Biochemist: The target is a nucleotidyltransferase domain-containing protein from Mucilaginibacter, possibly just one domain of it.

Target sequence: MDAIVADNLEEIKLLMQKHGVVKASLFGSAAKDTMTAESDVDFLVNFDSGLSIAEYGDNYFELIYALENLLQREVEIIAEKTLSNPYLIESINNSKVSLL

Starting nanobody: QVQLQESGGGLVQAGGSLRLSCAVSGSLFGPFSLDWYRQAPGKQRELVASLAGTRFIRYADSVKGRFTITRDNAKNTVYLQMNSLKPEDTAVYYCHAIDFIYGPRSDEGQYWGQGTQVTVSS

Backbone model:
């Protein structure tokens, strides 16, 4: 786990919980400790199923923007319930690190 | 399958106004954004305005204060109000939707309309 995530872990968890995330994992270069200056931080998340469609959409974008502000780099968020690409699923499962 | 249909383009004098409409049919499954792009002859397609979710709005610097993006959820339609039009606003305007089911940087889940011509005469 890259230091940018490890050093901010408690703030990341609080932001995720504030925006309705009930499960989260880090994946990609940040999880493999292979980040460069240009690398994004990639999260796999599960949102609370009780969110309305509008709440889900706004929480998704607000969480991305809050994490980008916290980490000072681009952030990707993938909702696990929406994954259907088996190549992407395999790649994520090979690298993911549980956070929440 | 998502389909986007633009309307409202036309010829207008400089300083005038137009309102573009984009009707969205089909289903978006993730969080999504609805955007307006434009492309002038011989130029690259450029972002004009973006609405992510219900309230996260972004504009190109060249149109700030003149253009306004809005959405009517009941009609599943996004609008671009264009005021104080200039000849350099002349372009084909495209409606664009991104379904973020695949993440914010995926090429999958992107949909384009056919475009509507806006021509601003001096």
């Amino acid at each position: 786990m890259d230091a940018i995530v490890a050093d901010n872990l408690e703030e990341i968890k609080l932001l995720m919980q504030k925006h309705g995330v009930v499960k989260a994992s880090l994946f990609g270069s940040a999880a493999k400790d292979t980040m460069t200056a240009e690398s994004d931080v990639d999260f796999l998340v599960n949102f609370d199923s009780g969110l309305s469609i509008a709440e889900y959409g706004d929480n998704y974008f607000e969480l991305i923007y809050a994490l980008e502000n916290l980490l000072q780099r681009e952030v990707e968020i993938i909702a696990e319930k929406t994954l259907s690409n088996p190549y992407l699923i395999e790649s994520i499962n090979n690298s993911k690190v549980s956070l929440l | 399958q998502v389909q986007l249909q633009e309307s409202g383009g036309g010829l207008v004098q400089a300083g005038g106004s137009l309102r573009l409409s984009c009707a969205v049919s089909g289903s978006l499954f993730g969080p999504f954004s609805l955007d307006w792009y434009r492309q002038a002859p011989g130029k690259q397609r450029e972002l004009v305005a973006s609405l992510a979710g219900t309230r996260f709005i972004r504009y190109a610097d060249s149109v700030k204060g003149r253009f306004t993006i809005t959405r009517d959820n009941a009609k599943n339609t996004v609008y671009l109000q264009m005021n104080s039009l200039k000849p350099e606003d002349t372009a084909v305007y495209y409606c664009h939707a991104i379904d973020f089911i695949y993440g914010p940087r995926s090429d999958e889940g992107q949909y384009w309309g056919q475009g509507t011509q806006v021509t601003v005469s001096s």

Numbering runs sequentially along each chain, not by an antibody scheme. Where is the site?

Structural biologist: It spans a helical face, where the target's aromatic Y56, Y60, F61 and Y65 mix with acidic D58 and E62, and extends to strand residue E76 and to T82. The nanobody's CDR1 and CDR2 meet the helix, while CDR3 reaches from there to the strand. All structures and outcomes here are computed, with none measured in a laboratory.

Biochemist: The first round puts G30N into the nanobody's CDR1. What happens?

Structural biologist: It is predicted to impair binding. G30 has no stable contact with the target, yet the variant cannot be placed reliably. The loop may need a backbone shape that glycine adopts more easily.

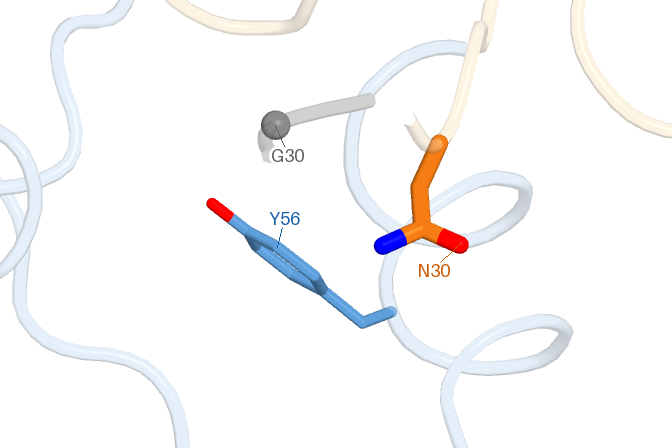
G30N overlaid on the earlier pose near target Y56, with the old side chain gray, the new one orange and target residues blue. These views use one predicted model apiece and draw its polar contacts as dashes; the description keeps to bonds found in a majority of the models.

Biochemist: And F32T, in the same loop?

Structural biologist: Predicted affinity rises, making this the running best. Both side chains only graze the target's F61, so contacts don't explain the gain. Perhaps the smaller threonine suits the loop better.

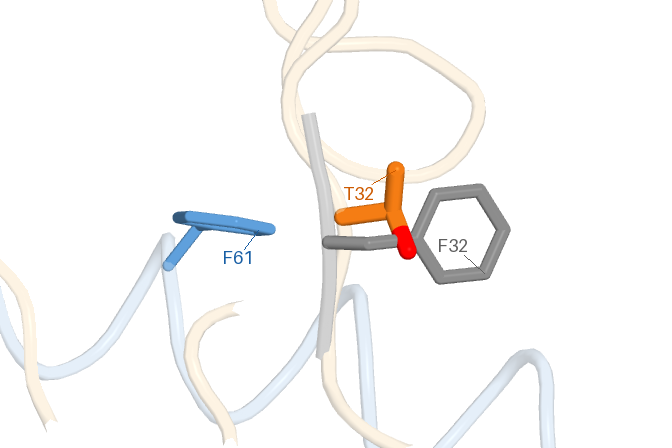
F32T beside target F61.

Biochemist: What about F56I/I101S, in CDR2 and CDR3?

Structural biologist: That is a poorer predicted binder. The nanobody's F56 lies against target D58, F61, E62 and Y65, and isoleucine keeps all but D58. I101 packs against target T82 and makes a backbone hydrogen bond to it, whereas serine hardly reaches it. The nanobody's R55 and R58 gain packing on target D58 and Y65 respectively, but its R105 loses a salt bridge to E76. Either mutation could be responsible.

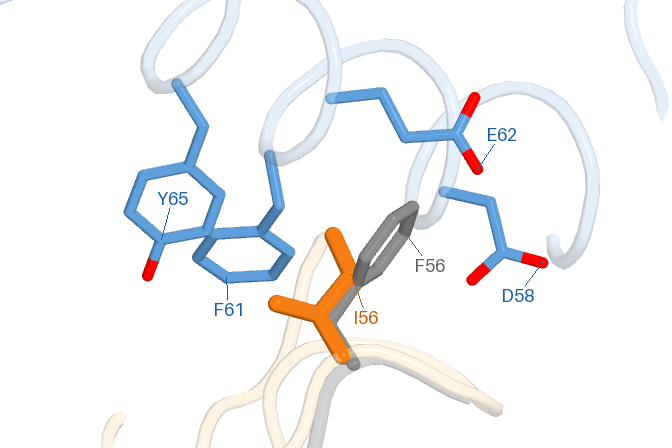
F56I with target D58, F61, E62 and Y65.

Biochemist: How does R55K in CDR2 fare?

Structural biologist: Predicted affinity is essentially unchanged, and the running best stays. Arginine forms salt bridges with target D58 and E62, while lysine just rests against D58. Keeping a positive charge near these acids may be enough.

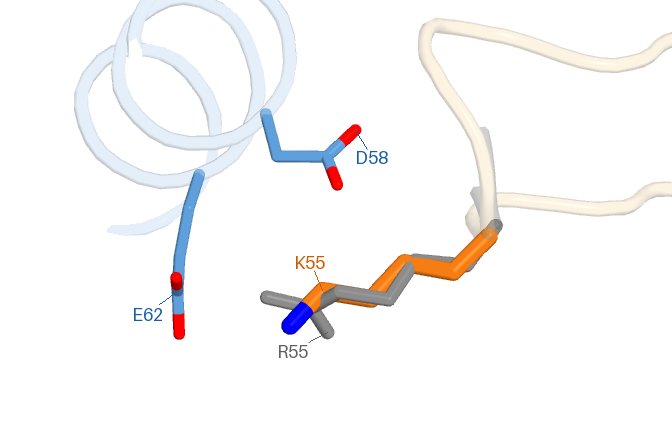
R55K with target D58 and E62.

Biochemist: And G53Y, also in CDR2?

Structural biologist: The calculation strongly disfavors it. G53 sits just within reach of target D58 and F61, and with tyrosine no dependable pose emerges. There is probably no room for a ring so close to the helix.

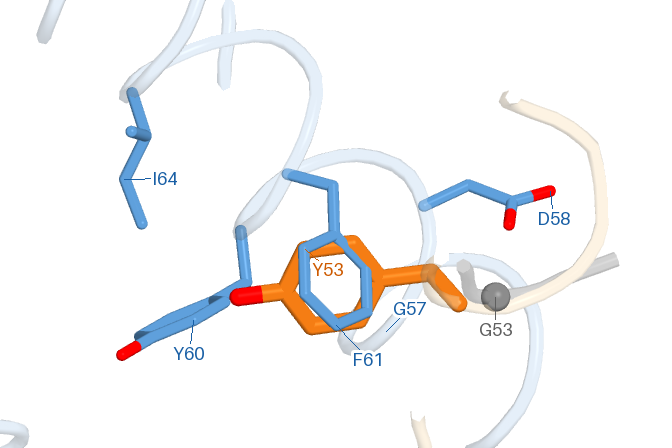
G53Y overlaid on the earlier pose, with target G57, D58, Y60, F61 and I64.

Biochemist: What does T32F/P104L do, across CDR1 and CDR3?

Structural biologist: It brings a predicted loss. Position 32 still only brushes target F61, while leucine gives up most of proline's packing against target E76. Proline may also stiffen CDR3 usefully, but the pair undoes the earlier F32T, so P104L cannot be judged alone.

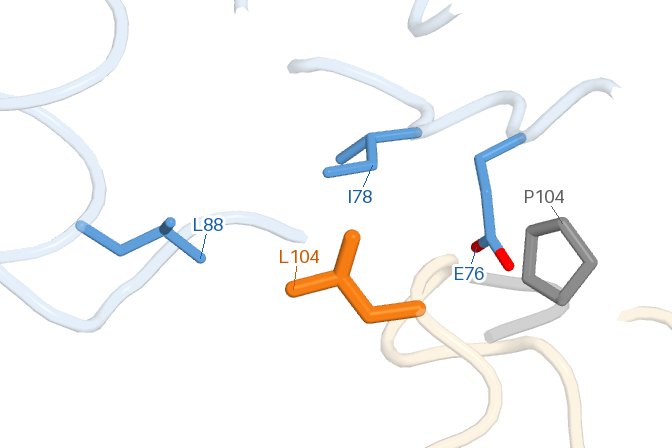
P104L with target E76, I78 and L88, the old binder overlaid on the new pose.

Biochemist: Back in CDR2, what about R55N?

Structural biologist: Predicted affinity falls sharply. Short, neutral asparagine cannot form arginine's salt bridges to target D58 and E62, and the complex is no longer modelled with confidence. Since lysine is tolerated, a long, positive side chain seems to be what counts.

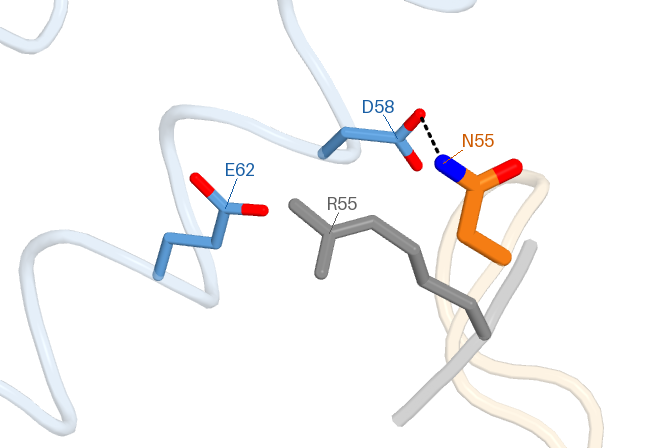
R55N with target D58 and E62.

Biochemist: And F56H/R105V, in CDR2 and CDR3?

Structural biologist: That is a much poorer predicted binder, with no trustworthy pose. Histidine puts a smaller, more polar ring where F56 covers the helix, and valine removes an arginine that pairs with target D40, D42 and E76 in the running best. Both could plausibly hurt, and their effects can't be separated.

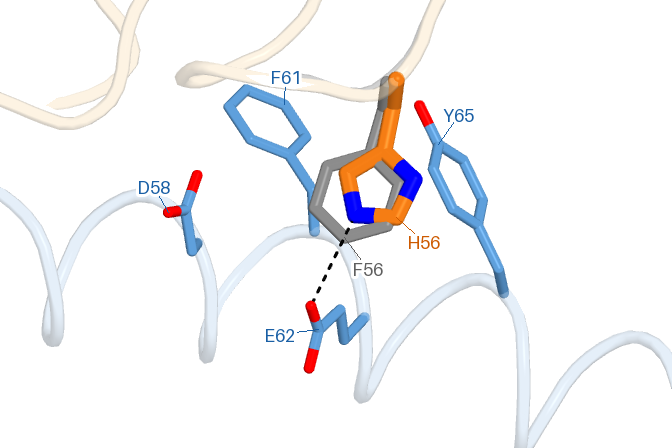
F56H with target D58, F61, E62 and Y65.

Biochemist: What comes of P31D in CDR1?

Structural biologist: A large predicted loss. Proline nestles against target Y56, G57, Y60 and F61, while the aspartate variant has no convincing placement. Burying a charge on that largely aromatic patch is likely costly, and the loop also loses proline's rigidity.

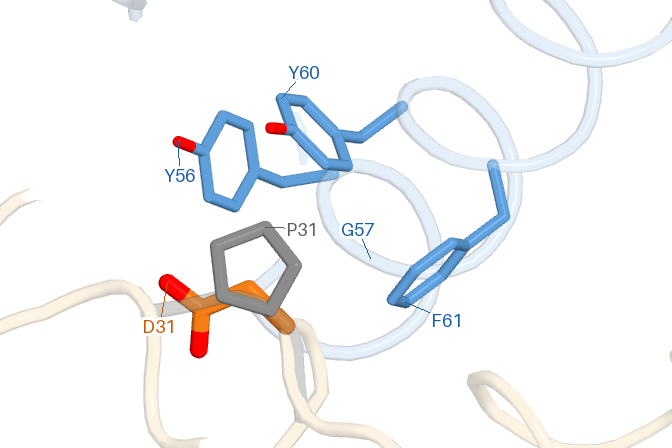
P31D with target Y56, G57, Y60 and F61.

Biochemist: How about G53V in CDR2?

Structural biologist: It is predicted to impair binding severely. As with tyrosine, glycine's close approach to target D58 and F61 gives way to an uncertain pose. Even a modest side chain appears too much here, whether through crowding or backbone strain.

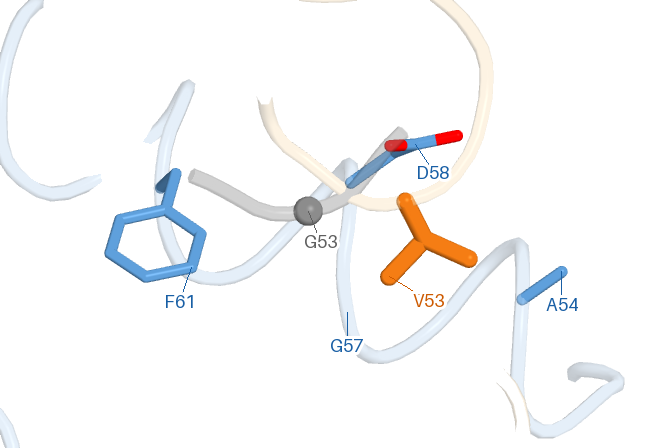
G53V with target A54, G57, D58 and F61.

Biochemist: And G103F in CDR3?

Structural biologist: The calculation favors it, and it joins F32T in the running best. Glycine only skims target Y60 and I77, but phenylalanine settles against F27, I78 and L88. Covering that hydrophobic patch probably accounts for the gain.

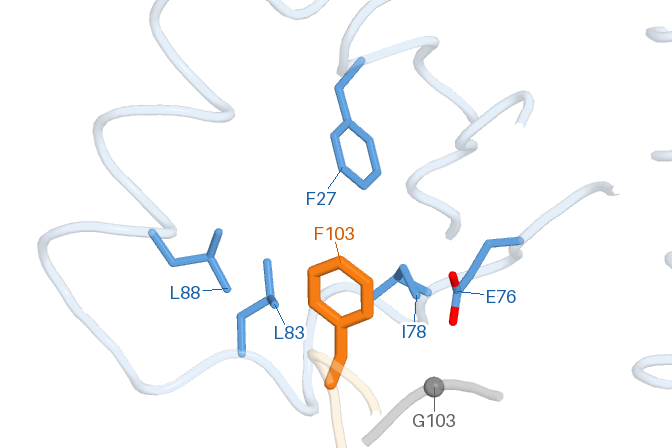
G103F with target F27, E76, I78, L83 and L88, the old binder overlaid on the new pose.

Biochemist: Next door in CDR3, what does I101G/Y102R do?

Structural biologist: Predicted affinity rises sharply, and both mutations are carried forward. Glycine gives up isoleucine's packing on target T82, and arginine just brushes T82 where tyrosine had no lasting contact. The larger change is further along: the nanobody's F103 leaves target I78 and L88, while its P104 gains T82, L83 and L88. The loop seems to reseat itself, perhaps helped by glycine's flexibility, though neither mutation can be credited alone.

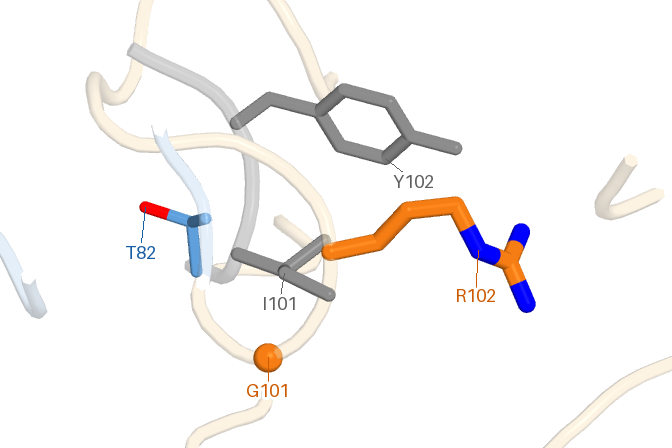
I101G/Y102R beside target T82.

Biochemist: What about I98K, near the start of CDR3?

Structural biologist: It is disfavored by the calculation. Neither residue holds a contact with the target, but the nanobody's P104 loses T82, L83 and L88, even as its R105 gains a salt bridge to D42. Isoleucine may support the loop's shape from within.

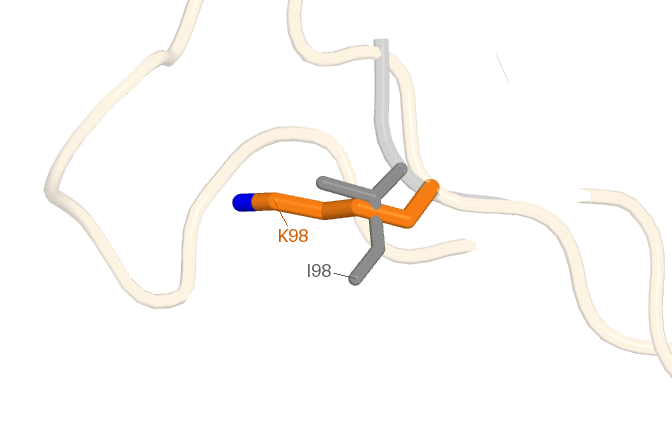
I98K, with no target residue close enough to be drawn.

Biochemist: And S33F in CDR1?

Structural biologist: Predicted affinity drops steeply. Serine lies at the edge of target F61, and phenylalanine leaves no reliable pose. The ring likely crowds the packing already in place there.

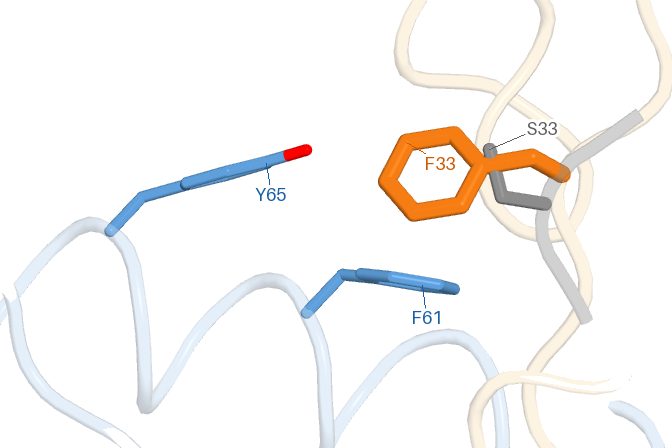
S33F with target F61 and Y65.

Biochemist: How does D107G in CDR3 turn out?

Structural biologist: It is a large predicted loss. Neither residue steadily touches the target, yet the pose shifts. The nanobody's F103 returns to target I78 and L88, and its P104 comes off I78, T82 and L83. Aspartate may help hold CDR3 in an arrangement that glycine loosens.

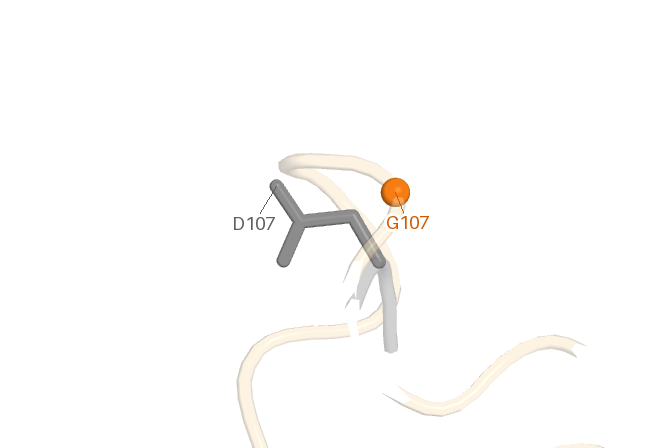
D107G, with no target residue close enough to be drawn.

Biochemist: What about T32F by itself in CDR1?

Structural biologist: It makes a poorer predicted binder, in agreement with the earlier F32T round. Contact with target F61 stays marginal, but the nanobody's P104 loses L83 and L88, suggesting that bulk here affects how CDR3 sits.

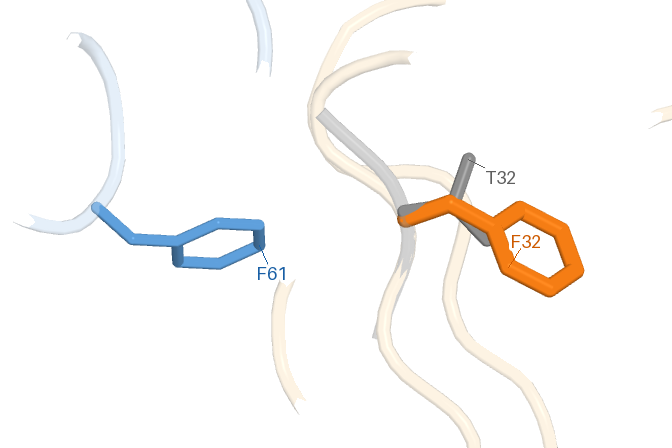
T32F beside target F61.

Biochemist: And F103I in CDR3?

Structural biologist: The calculation heavily disfavors it. In the running best, F103 only grazes target T82. Isoleucine packs against L83 and L88, but the nanobody's P104 loses both, along with T82. The branched side chain appears to displace its neighbor, so gaining contacts at one position need not help overall.

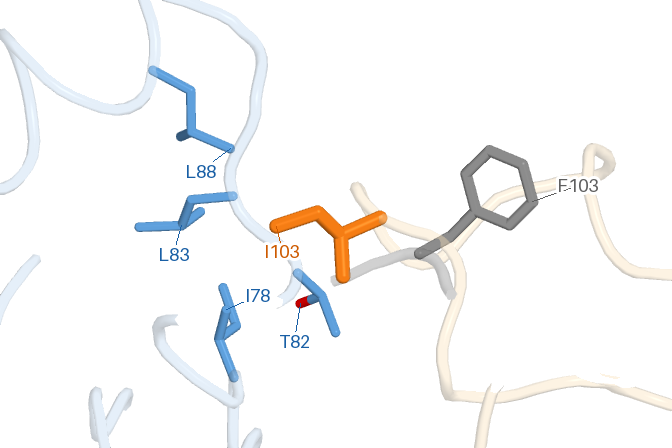
F103I with target I78, T82, L83 and L88.

Biochemist: Which design is best overall?

Structural biologist: The one carrying F32T/I101G/Y102R/G103F. It is a far better predicted binder than the start, with a confidently modelled interface.

Final sequence: QVQLQESGGGLVQAGGSLRLSCAVSGSLFGPTSLDWYRQAPGKQRELVASLAGTRFIRYADSVKGRFTITRDNAKNTVYLQMNSLKPEDTAVYYCHAIDFGRFPRSDEGQYWGQGTQVTVSS

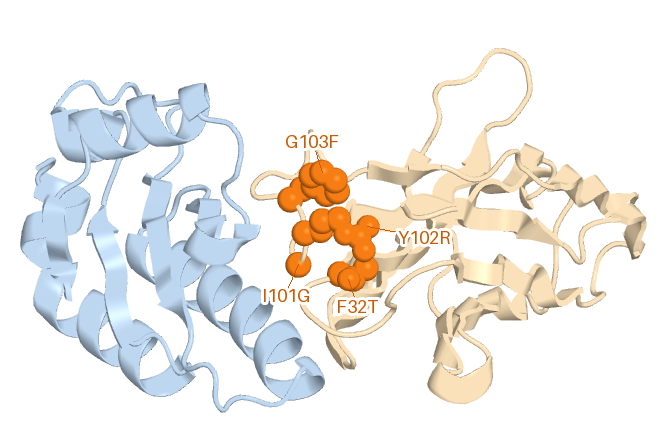
The final complex, with the target pale blue, the binder pale orange and side chains that differ from the start as orange spheres.

Biochemist: So what does this target want from a binder?

Structural biologist: The predictions favor nonpolar cover for the helix, supplied by the nanobody's P31, A52, F56 and F100 on the target's aromatic face, with F29 against I53. Beside these, the nanobody's T54 hydrogen-bonds to target D58, and position 55 needs a long positive side chain near D58 and E62. In CDR3, P104 covers target I78, T82, L83 and L88, while R105 pairs with E76. That arrangement is favored with G101, R102 and F103 together, apparently supported by I98 and D107.

Elsewhere on the nanobody, the predictions favor glycine at 30 and 53 and small residues at 32 and 33. They argue against aspartate at 31, losing the charge at 55, bulk against the helix, and mutations that pull P104 off its hydrophobic patch, even at positions that never touch the target.